The starting design was a nanobody that laid all three of its binding loops, CDR1 to CDR3, against the helices and loops in the C-terminal part of a flagellar protein from Paenibacillus. All structures and outcomes described here were computed, not measured, and real binding may differ.

Target sequence: MTLCNCERCGQLFITKFEKRCKACSQLQLNESHKVKDFVRNHPHATLIEVYHQTGVSLKTIKELMRA

Starting nanobody: AVQLQASGGGFVQPGGSLRLSCAASGFTFSSYNMGWFRQAPGKEREFVSAINAVLGLTYYADSVKGRFTISRDNSKNTVYLQMNSLRAEDTATYYCARRSEDAVDVTPREPDYDVWGQGTQVTVSS

Predicted starting complex, target first:
Amino acid sequence: MTLCNCERCGQLFITKFEKRCKACSQLQLNESHKVKDFVRNHPHATLIEVYHQTGVSLKTIKELMRA
Amino acid sequence: AVQLQASGGGFVQPGGSLRLSCAASGFTFSSYNMGWFRQAPGKEREFVSAINAVLGLTYYADSVKGRFTISRDNSKNTVYLQMNSLRAEDTATYYCARRSEDAVDVTPREPDYDVWGQGTQVTVSS
Repeated sequence: MTLCNCERCGQLFITKFEKRCKACSQLQLNESHKVKDFVRNHPHATLIEVYHQTGVSLKTIKELMRA
Repeated sequence: AVQLQASGGGFVQPGGSLRLSCAASGFTFSSYNMGWFRQAPGKEREFVSAINAVLGLTYYADSVKGRFTISRDNSKNTVYLQMNSLRAEDTATYYCARRSEDAVDVTPREPDYDVWGQGTQVTVSS
């Protein structure tokens, strides 16, 4: 168990292996659901279209779609 | 070395089923989107199915939708293609492929794939 900074918001939190605090982990999960749902219904969308329609950052979208 | 080994092809009657497997080695399989393509004699290679590594999204060509199911098992470094209700027009060599991490488009396309398996033959005939 160590005191670490959340990689997303910078807040200190105690963790064994997590990179994000609980609040930012929940936000990432919500963003993943938004992107997945949109792409499932629009499989030919561009990354810019996903960004505009979901409000999720391009960085996060690329991380989620990256192979 | 980075390798993909496809297997599970064979001869089957119309309406039958086959399950293709593609074992991966030499890279972090769980981090890569994977796909299946097929090529019949005298035709261009065509997209069949793909699976996203992070979101688990699946993509299918219209001609196979509802009949084929792509899946992956990261503990075995393997991607699968379950093919049901097979038809004569499904006869082809089936290739598995790894999508480049540089591919940024939502929709998987053949030029995105940088590593290819040798293929496995599927023949559907009476």

Numbering runs sequentially along each chain, with no antibody scheme. In CDR1, Tyr32 and Asn33 rested on the target's last residue, Ala67, and Asn33 hydrogen-bonded to the backbone of target Met65. In CDR2, Val54, Leu55, Leu57 and Tyr59 covered a patch that included target Lys36, Val39, Pro43 and Leu64. CDR3 contributed mainly through Val106, set against target Val39, Ala45 and Met65, and through its neighbour Thr107. This nanobody was the first working design, the standard against which a trial was judged.

The first trial put glycine in place of both Val54 and Asp105, and phenylalanine in place of Thr107. Val54 had leaned on target Leu64, Thr107 had hydrogen-bonded to the backbone of target Pro43, and Asp105 had no consistent partner. The modelled interface deteriorated sharply, and the nanobody could no longer be placed reliably. Two new glycines may have loosened the loops, although the three effects could not be separated.

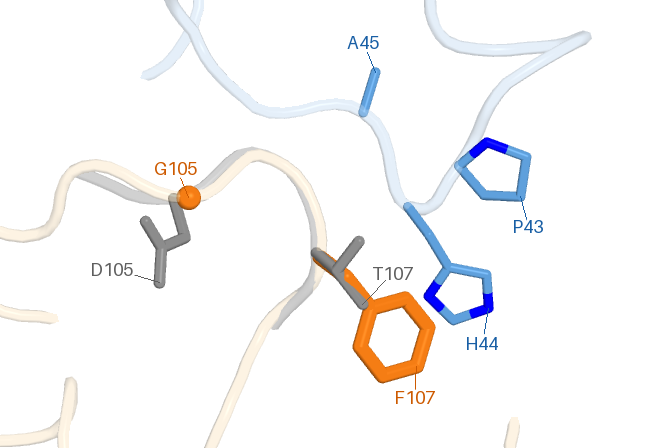
Phenylalanine in place of Thr107 and glycine in place of Asp105, near target Pro43, His44 and Ala45, with old side chains gray, new ones orange and target residues blue. Each close-up shows one of several predicted models, with close polar atoms joined by dashes; the text follows the consensus of the predictions, so the two can differ.

Next came glutamate in place of Arg99, lysine in place of Ser100 and threonine in place of Val104. The old residues had only grazed the target: Arg99 at Met65 and Ala67, Ser100 at Ala67, and Val104 at Leu47. The set was predicted to impair binding severely and gave no dependable complex. Such faint contacts did not explain the loss, though reversing the charge at position 99 may have disturbed CDR3.

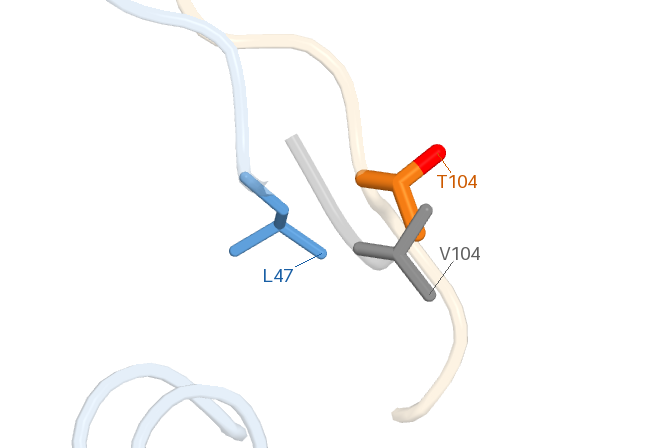
Threonine in place of Val104 beside target Leu47, with the variant overlaid on the earlier design's pose.

The third trial combined threonine in place of Val104 with proline in place of Glu101 and tryptophan in place of Thr107. Glu101 had brushed target Arg66 and Ala67, Val104 had brushed target Leu47, and Thr107 had held its bond to target Pro43. The modelled interface improved, and this variant became the working design. Trp107 lay against target Pro43 and His44, while the backbones of Thr104, Val106 and Trp107 hydrogen-bonded to those of target Leu47, Ala45 and Pro43, respectively. Nanobody Ser31 and Val54 gained contacts with target Arg66, while Asn33, Leu55 and Leu57 lost their packing against target Ala67, Ser32 and Arg40, respectively. The strand-like pairing of CDR3 and the broad tryptophan ring probably outweighed those losses, but no single substitution could take the credit.

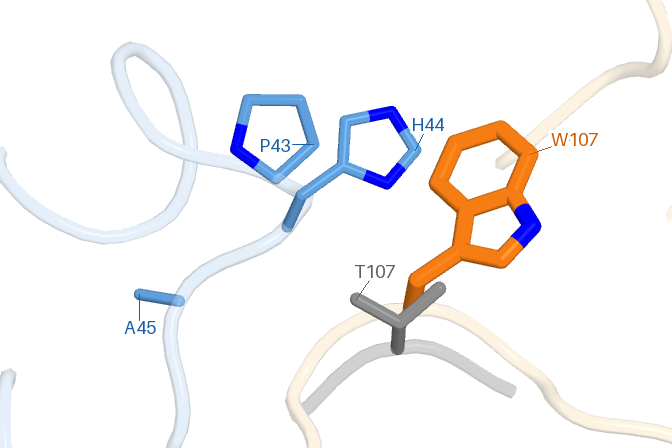
Tryptophan in place of Thr107, with target Pro43, His44 and Ala45.

Tyrosine was then tried in place of Ala103, which had made glancing contact with target Leu47 and Ala67. Predicted binding stayed about the same, and the substitution was not kept. The ring packed against target Leu47 and Met65, the tyrosine hydrogen-bonded to the Met65 backbone, and nanobody Asn33 regained target Ala67. Added contacts thus brought no clear gain, perhaps because fitting a bulky, polar side chain carried its own cost.

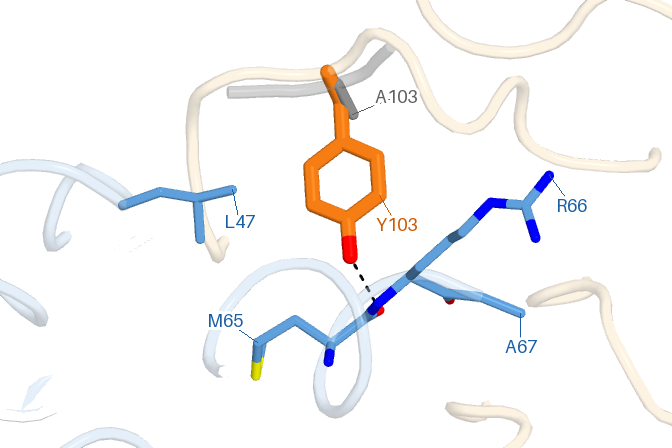
Tyrosine in place of Ala103 among target Leu47, Met65, Arg66 and Ala67.

The fifth trial put serine in place of Thr104, the backbone partner of target Leu47. The modelled interface was essentially as good as before, and threonine stayed. The backbone bond survived, as suits an interaction that needs no particular side chain. Elsewhere, nanobody Asn52 gained a hydrogen bond to the backbone of target Met65, and Val54 slipped off target Arg66.

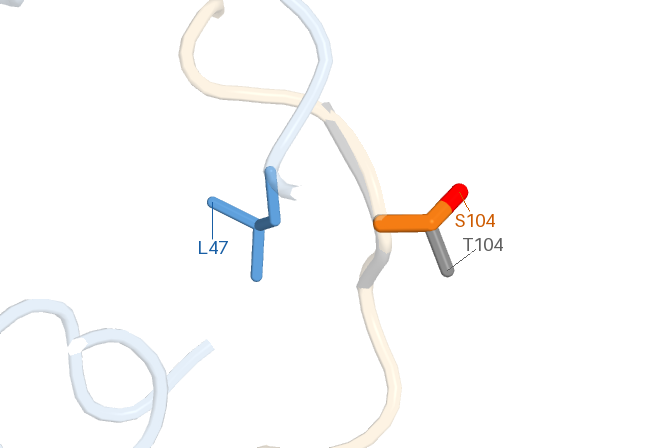
Serine in place of Thr104 next to target Leu47.

Aspartate in place of Asn33 altered the CDR1 residue that bonded to the backbone of target Met65. This one substitution was predicted to impair binding greatly, leaving no credible binding position. The two side chains are nearly the same shape, but asparagine can donate a hydrogen bond and charged aspartate cannot. A backbone carbonyl on the target probably needed that donor.

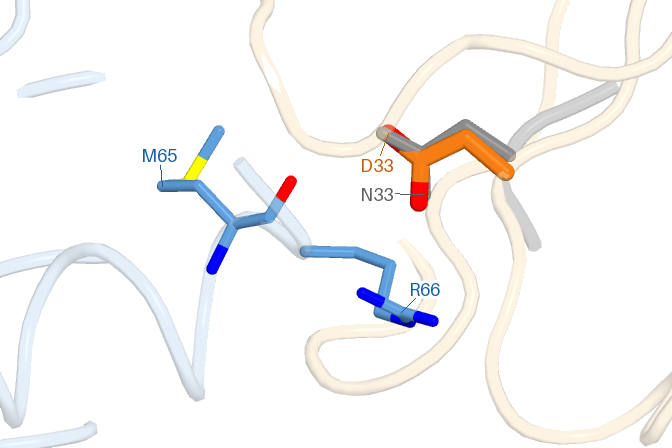
Aspartate in place of Asn33, with target Met65 and Arg66.

The seventh trial introduced aspartate in place of Ser31, tryptophan in place of Asn33 and isoleucine in place of Asp105. The Ser31 backbone had bonded to target Arg66 and Asn33 to target Met65, while Asp105 had skimmed target Ala45 and Thr46. The modelled interface deteriorated so far that its contacts could not be trusted. Tryptophan may have been too large for the asparagine's site, though the other substitutions could also have contributed.

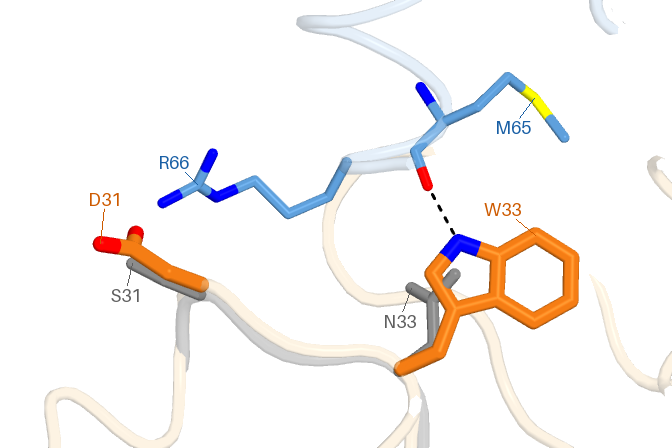
Tryptophan in place of Asn33 and aspartate in place of Ser31, near target Met65 and Arg66.

Asparagine in place of both Ser31 and Asp102 was next combined with aspartate in place of Leu57. Ser31 had bonded to target Arg66, Asp102 had scarcely reached target Ala67, and Leu57 had rested on target Lys36 and Val39. Predicted binding was badly impaired, and no reliable arrangement emerged. A plausible cause lay at position 57, since a short, charged side chain is a poor cover for valine and the hydrocarbon stem of lysine.

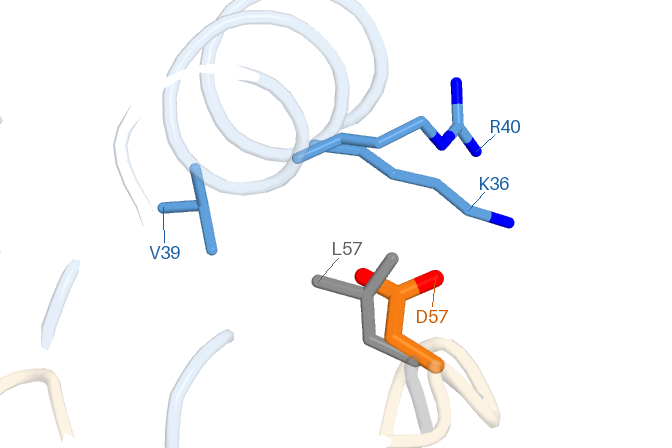
Aspartate in place of Leu57 near target Lys36, Val39 and Arg40, with the variant overlaid on the earlier design's pose.

The ninth trial put threonine in place of Ser31, whose backbone had bonded to target Arg66. It made little difference to predicted binding, so serine remained. Thr31 only brushed that arginine, and nanobody Val54 no longer packed against it, suggesting that neither contact was essential.

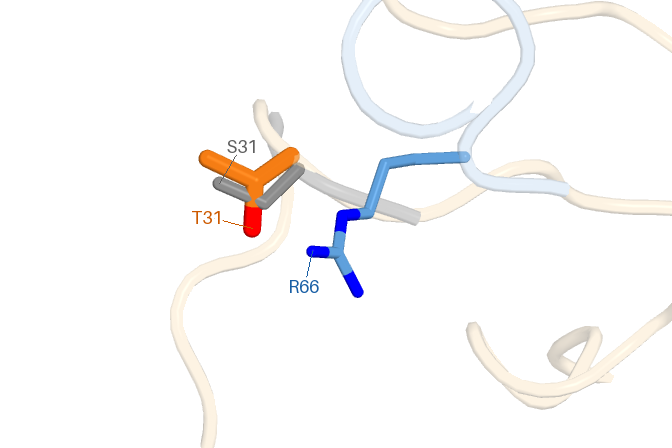
Threonine in place of Ser31 beside target Arg66.

Alanine in place of Val54, tyrosine in place of Leu57 and glycine in place of Pro101 followed. Val54 had lain against target Leu64 and Arg66, and Leu57 against target Lys36 and Val39, while Pro101 had lightly met target Arg66 and Ala67. The modelled interface deteriorated markedly, with no trustworthy placement. Reduced packing at 54, crowding at 57 or a more flexible CDR3 could each have been responsible.

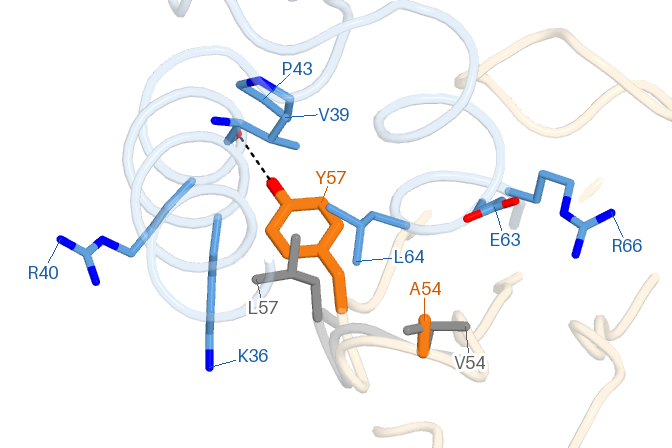
Tyrosine in place of Leu57 and alanine in place of Val54, with target residues including Lys36, Val39, Leu64 and Arg66.

The eleventh trial put glycine in place of Leu55, which had packed against target Lys36 and Leu64 and bonded to that lysine through its own backbone. The change was predicted to impair binding severely, and the complex became uncertain. Glycine keeps the backbone atoms needed for the bond, so the likely cause was loss of the hydrophobic side chain, perhaps with added slack in CDR2.

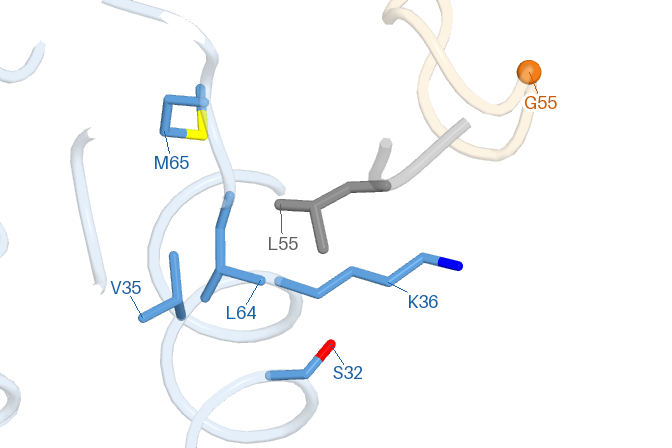
Glycine in place of Leu55 among target Ser32, Val35, Lys36, Leu64 and Met65, with the variant overlaid on the earlier design's pose.

Aspartate in place of Asn33 was then joined by glutamate in place of Pro101 and phenylalanine in place of Trp107. Asn33 had bonded to target Met65, Pro101 had grazed the target's last two residues, and Trp107 had engaged target Pro43 and His44. The modelled interface deteriorated steeply and offered no dependable contacts. Asp33 had done comparable harm alone, so the trial revealed little about the smaller ring at 107.

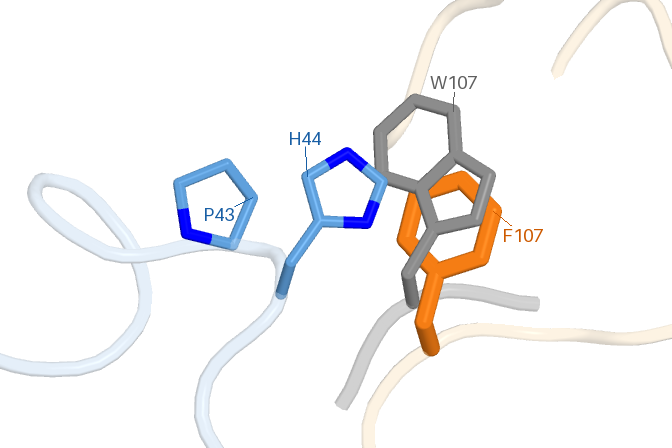
Phenylalanine in place of Trp107, with target Pro43 and His44.

The thirteenth trial paired the same substitutions at 33 and 101 with proline in place of Val106. That valine had nestled among target Val39, Pro43, Ala45 and Met65 and shared a backbone hydrogen bond with Ala45. Binding was predicted to be greatly impaired, with no convincing fit. Proline lacks the amide hydrogen used in backbone pairing, but Asp33 again obscured any separate effect.

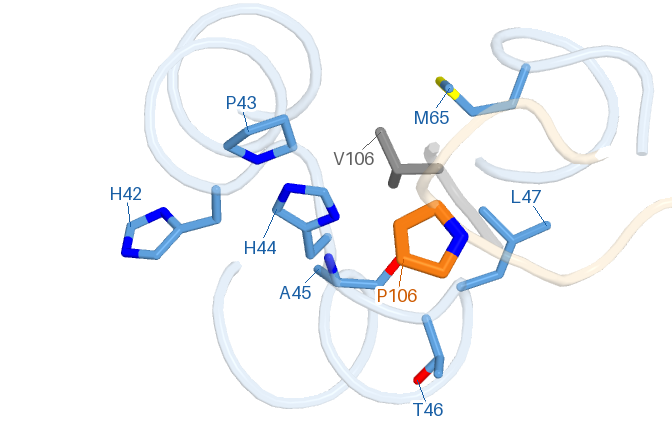
Proline in place of Val106 near target residues including Pro43, Ala45 and Met65, with the variant overlaid on the earlier design's pose.

Lysine in place of Ser100 was next tried alone, at a position that only just reached target Arg66. It was predicted to improve binding and entered the working design. The lysine touched that arginine no more firmly than serine had, so the contacts did not explain the gain. The same substitution had been part of the second trial, which showed that an unfavourable set can conceal a useful member.

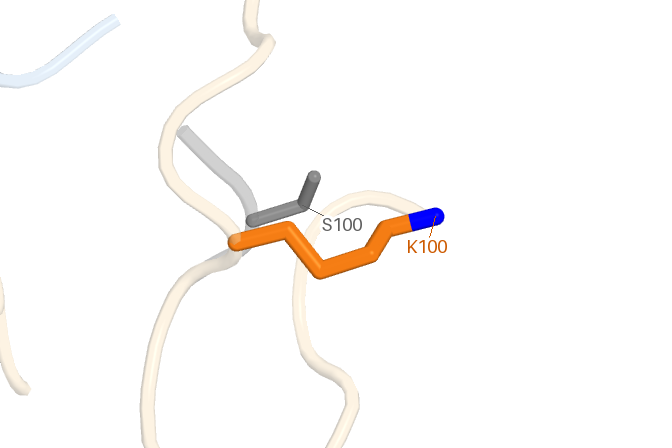
Lysine in place of Ser100, with no target residue near enough to be drawn.

The fifteenth trial put arginine in place of both Asn33 and Leu57, and isoleucine in place of Pro101. Asn33 had bonded to target Met65, Leu57 had covered target Lys36 and Val39, and Pro101 by now rested against target Arg66. A large deterioration of the modelled interface followed, leaving the nanobody's position unresolved. Long, positive side chains probably suited neither the compact polar site nor a patch bordered by target Lys36 and Arg40, although their effects were not isolated.

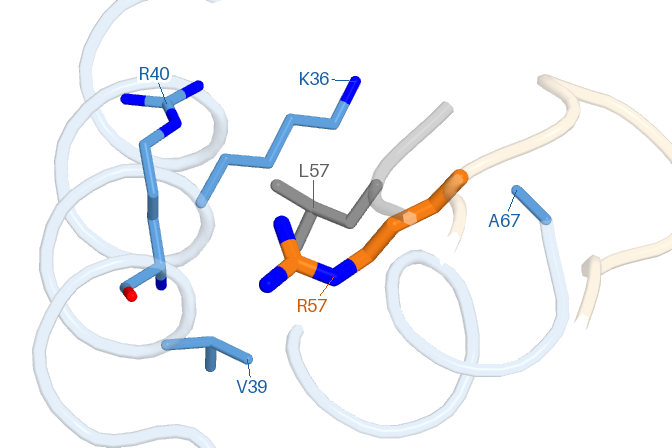
Arginine in place of Leu57, with target Lys36, Val39, Arg40 and Ala67.

The sixteenth trial brought leucine in place of Val54, tyrosine in place of Ala103 and arginine in place of Thr104. Val54 had packed against target Leu64 and Arg66, Ala103 had skimmed target Leu47 and Ala67, and Thr104 had paired with the Leu47 backbone. The modelled interface improved, and all three were kept. Leu54 and Arg104 preserved their predecessors' contacts, while Tyr103 lay on target Met65 and Ala67 and hydrogen-bonded to the Met65 backbone. Nanobody Ser31 lost its bond to target Arg66. Since Tyr103 alone had been neutral earlier, the gain may have come from fuller packing by leucine or from the substitutions acting together.

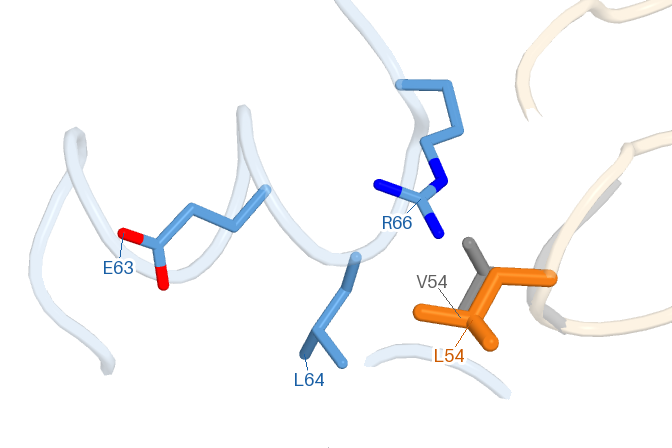
Leucine in place of Val54 beside target Glu63, Leu64 and Arg66.

This last working design was the best overall. It differed from the start by Leu54, Lys100, Pro101, Tyr103, Arg104 and Trp107, and it was predicted to bind far better, although its interface was modelled with only moderate confidence.

Final nanobody: AVQLQASGGGFVQPGGSLRLSCAASGFTFSSYNMGWFRQAPGKEREFVSAINALLGLTYYADSVKGRFTISRDNSKNTVYLQMNSLRAEDTATYYCARRKPDYRDVWPREPDYDVWGQGTQVTVSS

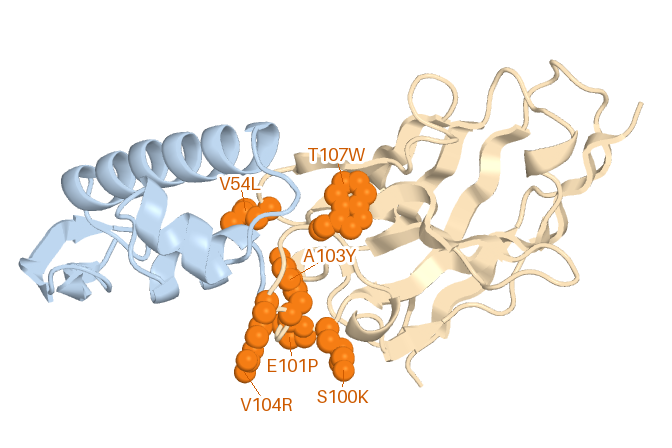
The whole final complex, with the target pale blue, the nanobody pale orange and the side chains that differ from the start as orange spheres.

The predictions favoured a binder that held three parts of this target. At the target's C-terminal end, they favoured a compact, neutral hydrogen-bond donor, Asn33, facing the backbone of target Met65, with Tyr103 as a compatible addition. On the helical patch of target Lys36, Val39 and Leu64, they favoured aliphatic side chains at nanobody positions 54, 55 and 57, with the clearest evidence for Leu55. Along target Pro43 to Leu47, they favoured backbone pairing with CDR3, supported by hydrophobic Val106 and the large ring of Trp107, while position 104 kept its bond with threonine, serine or arginine. Lys100 helped for no evident reason, and Pro101 arrived only as part of a favourable set.

The substitutions most clearly to avoid were aspartate at 33 and glycine at 55. Bulky residues at 33, charged or aromatic residues at 57, very small residues at 54 and proline at 106 also appeared only in designs with much poorer predicted binding, though always alongside other changes.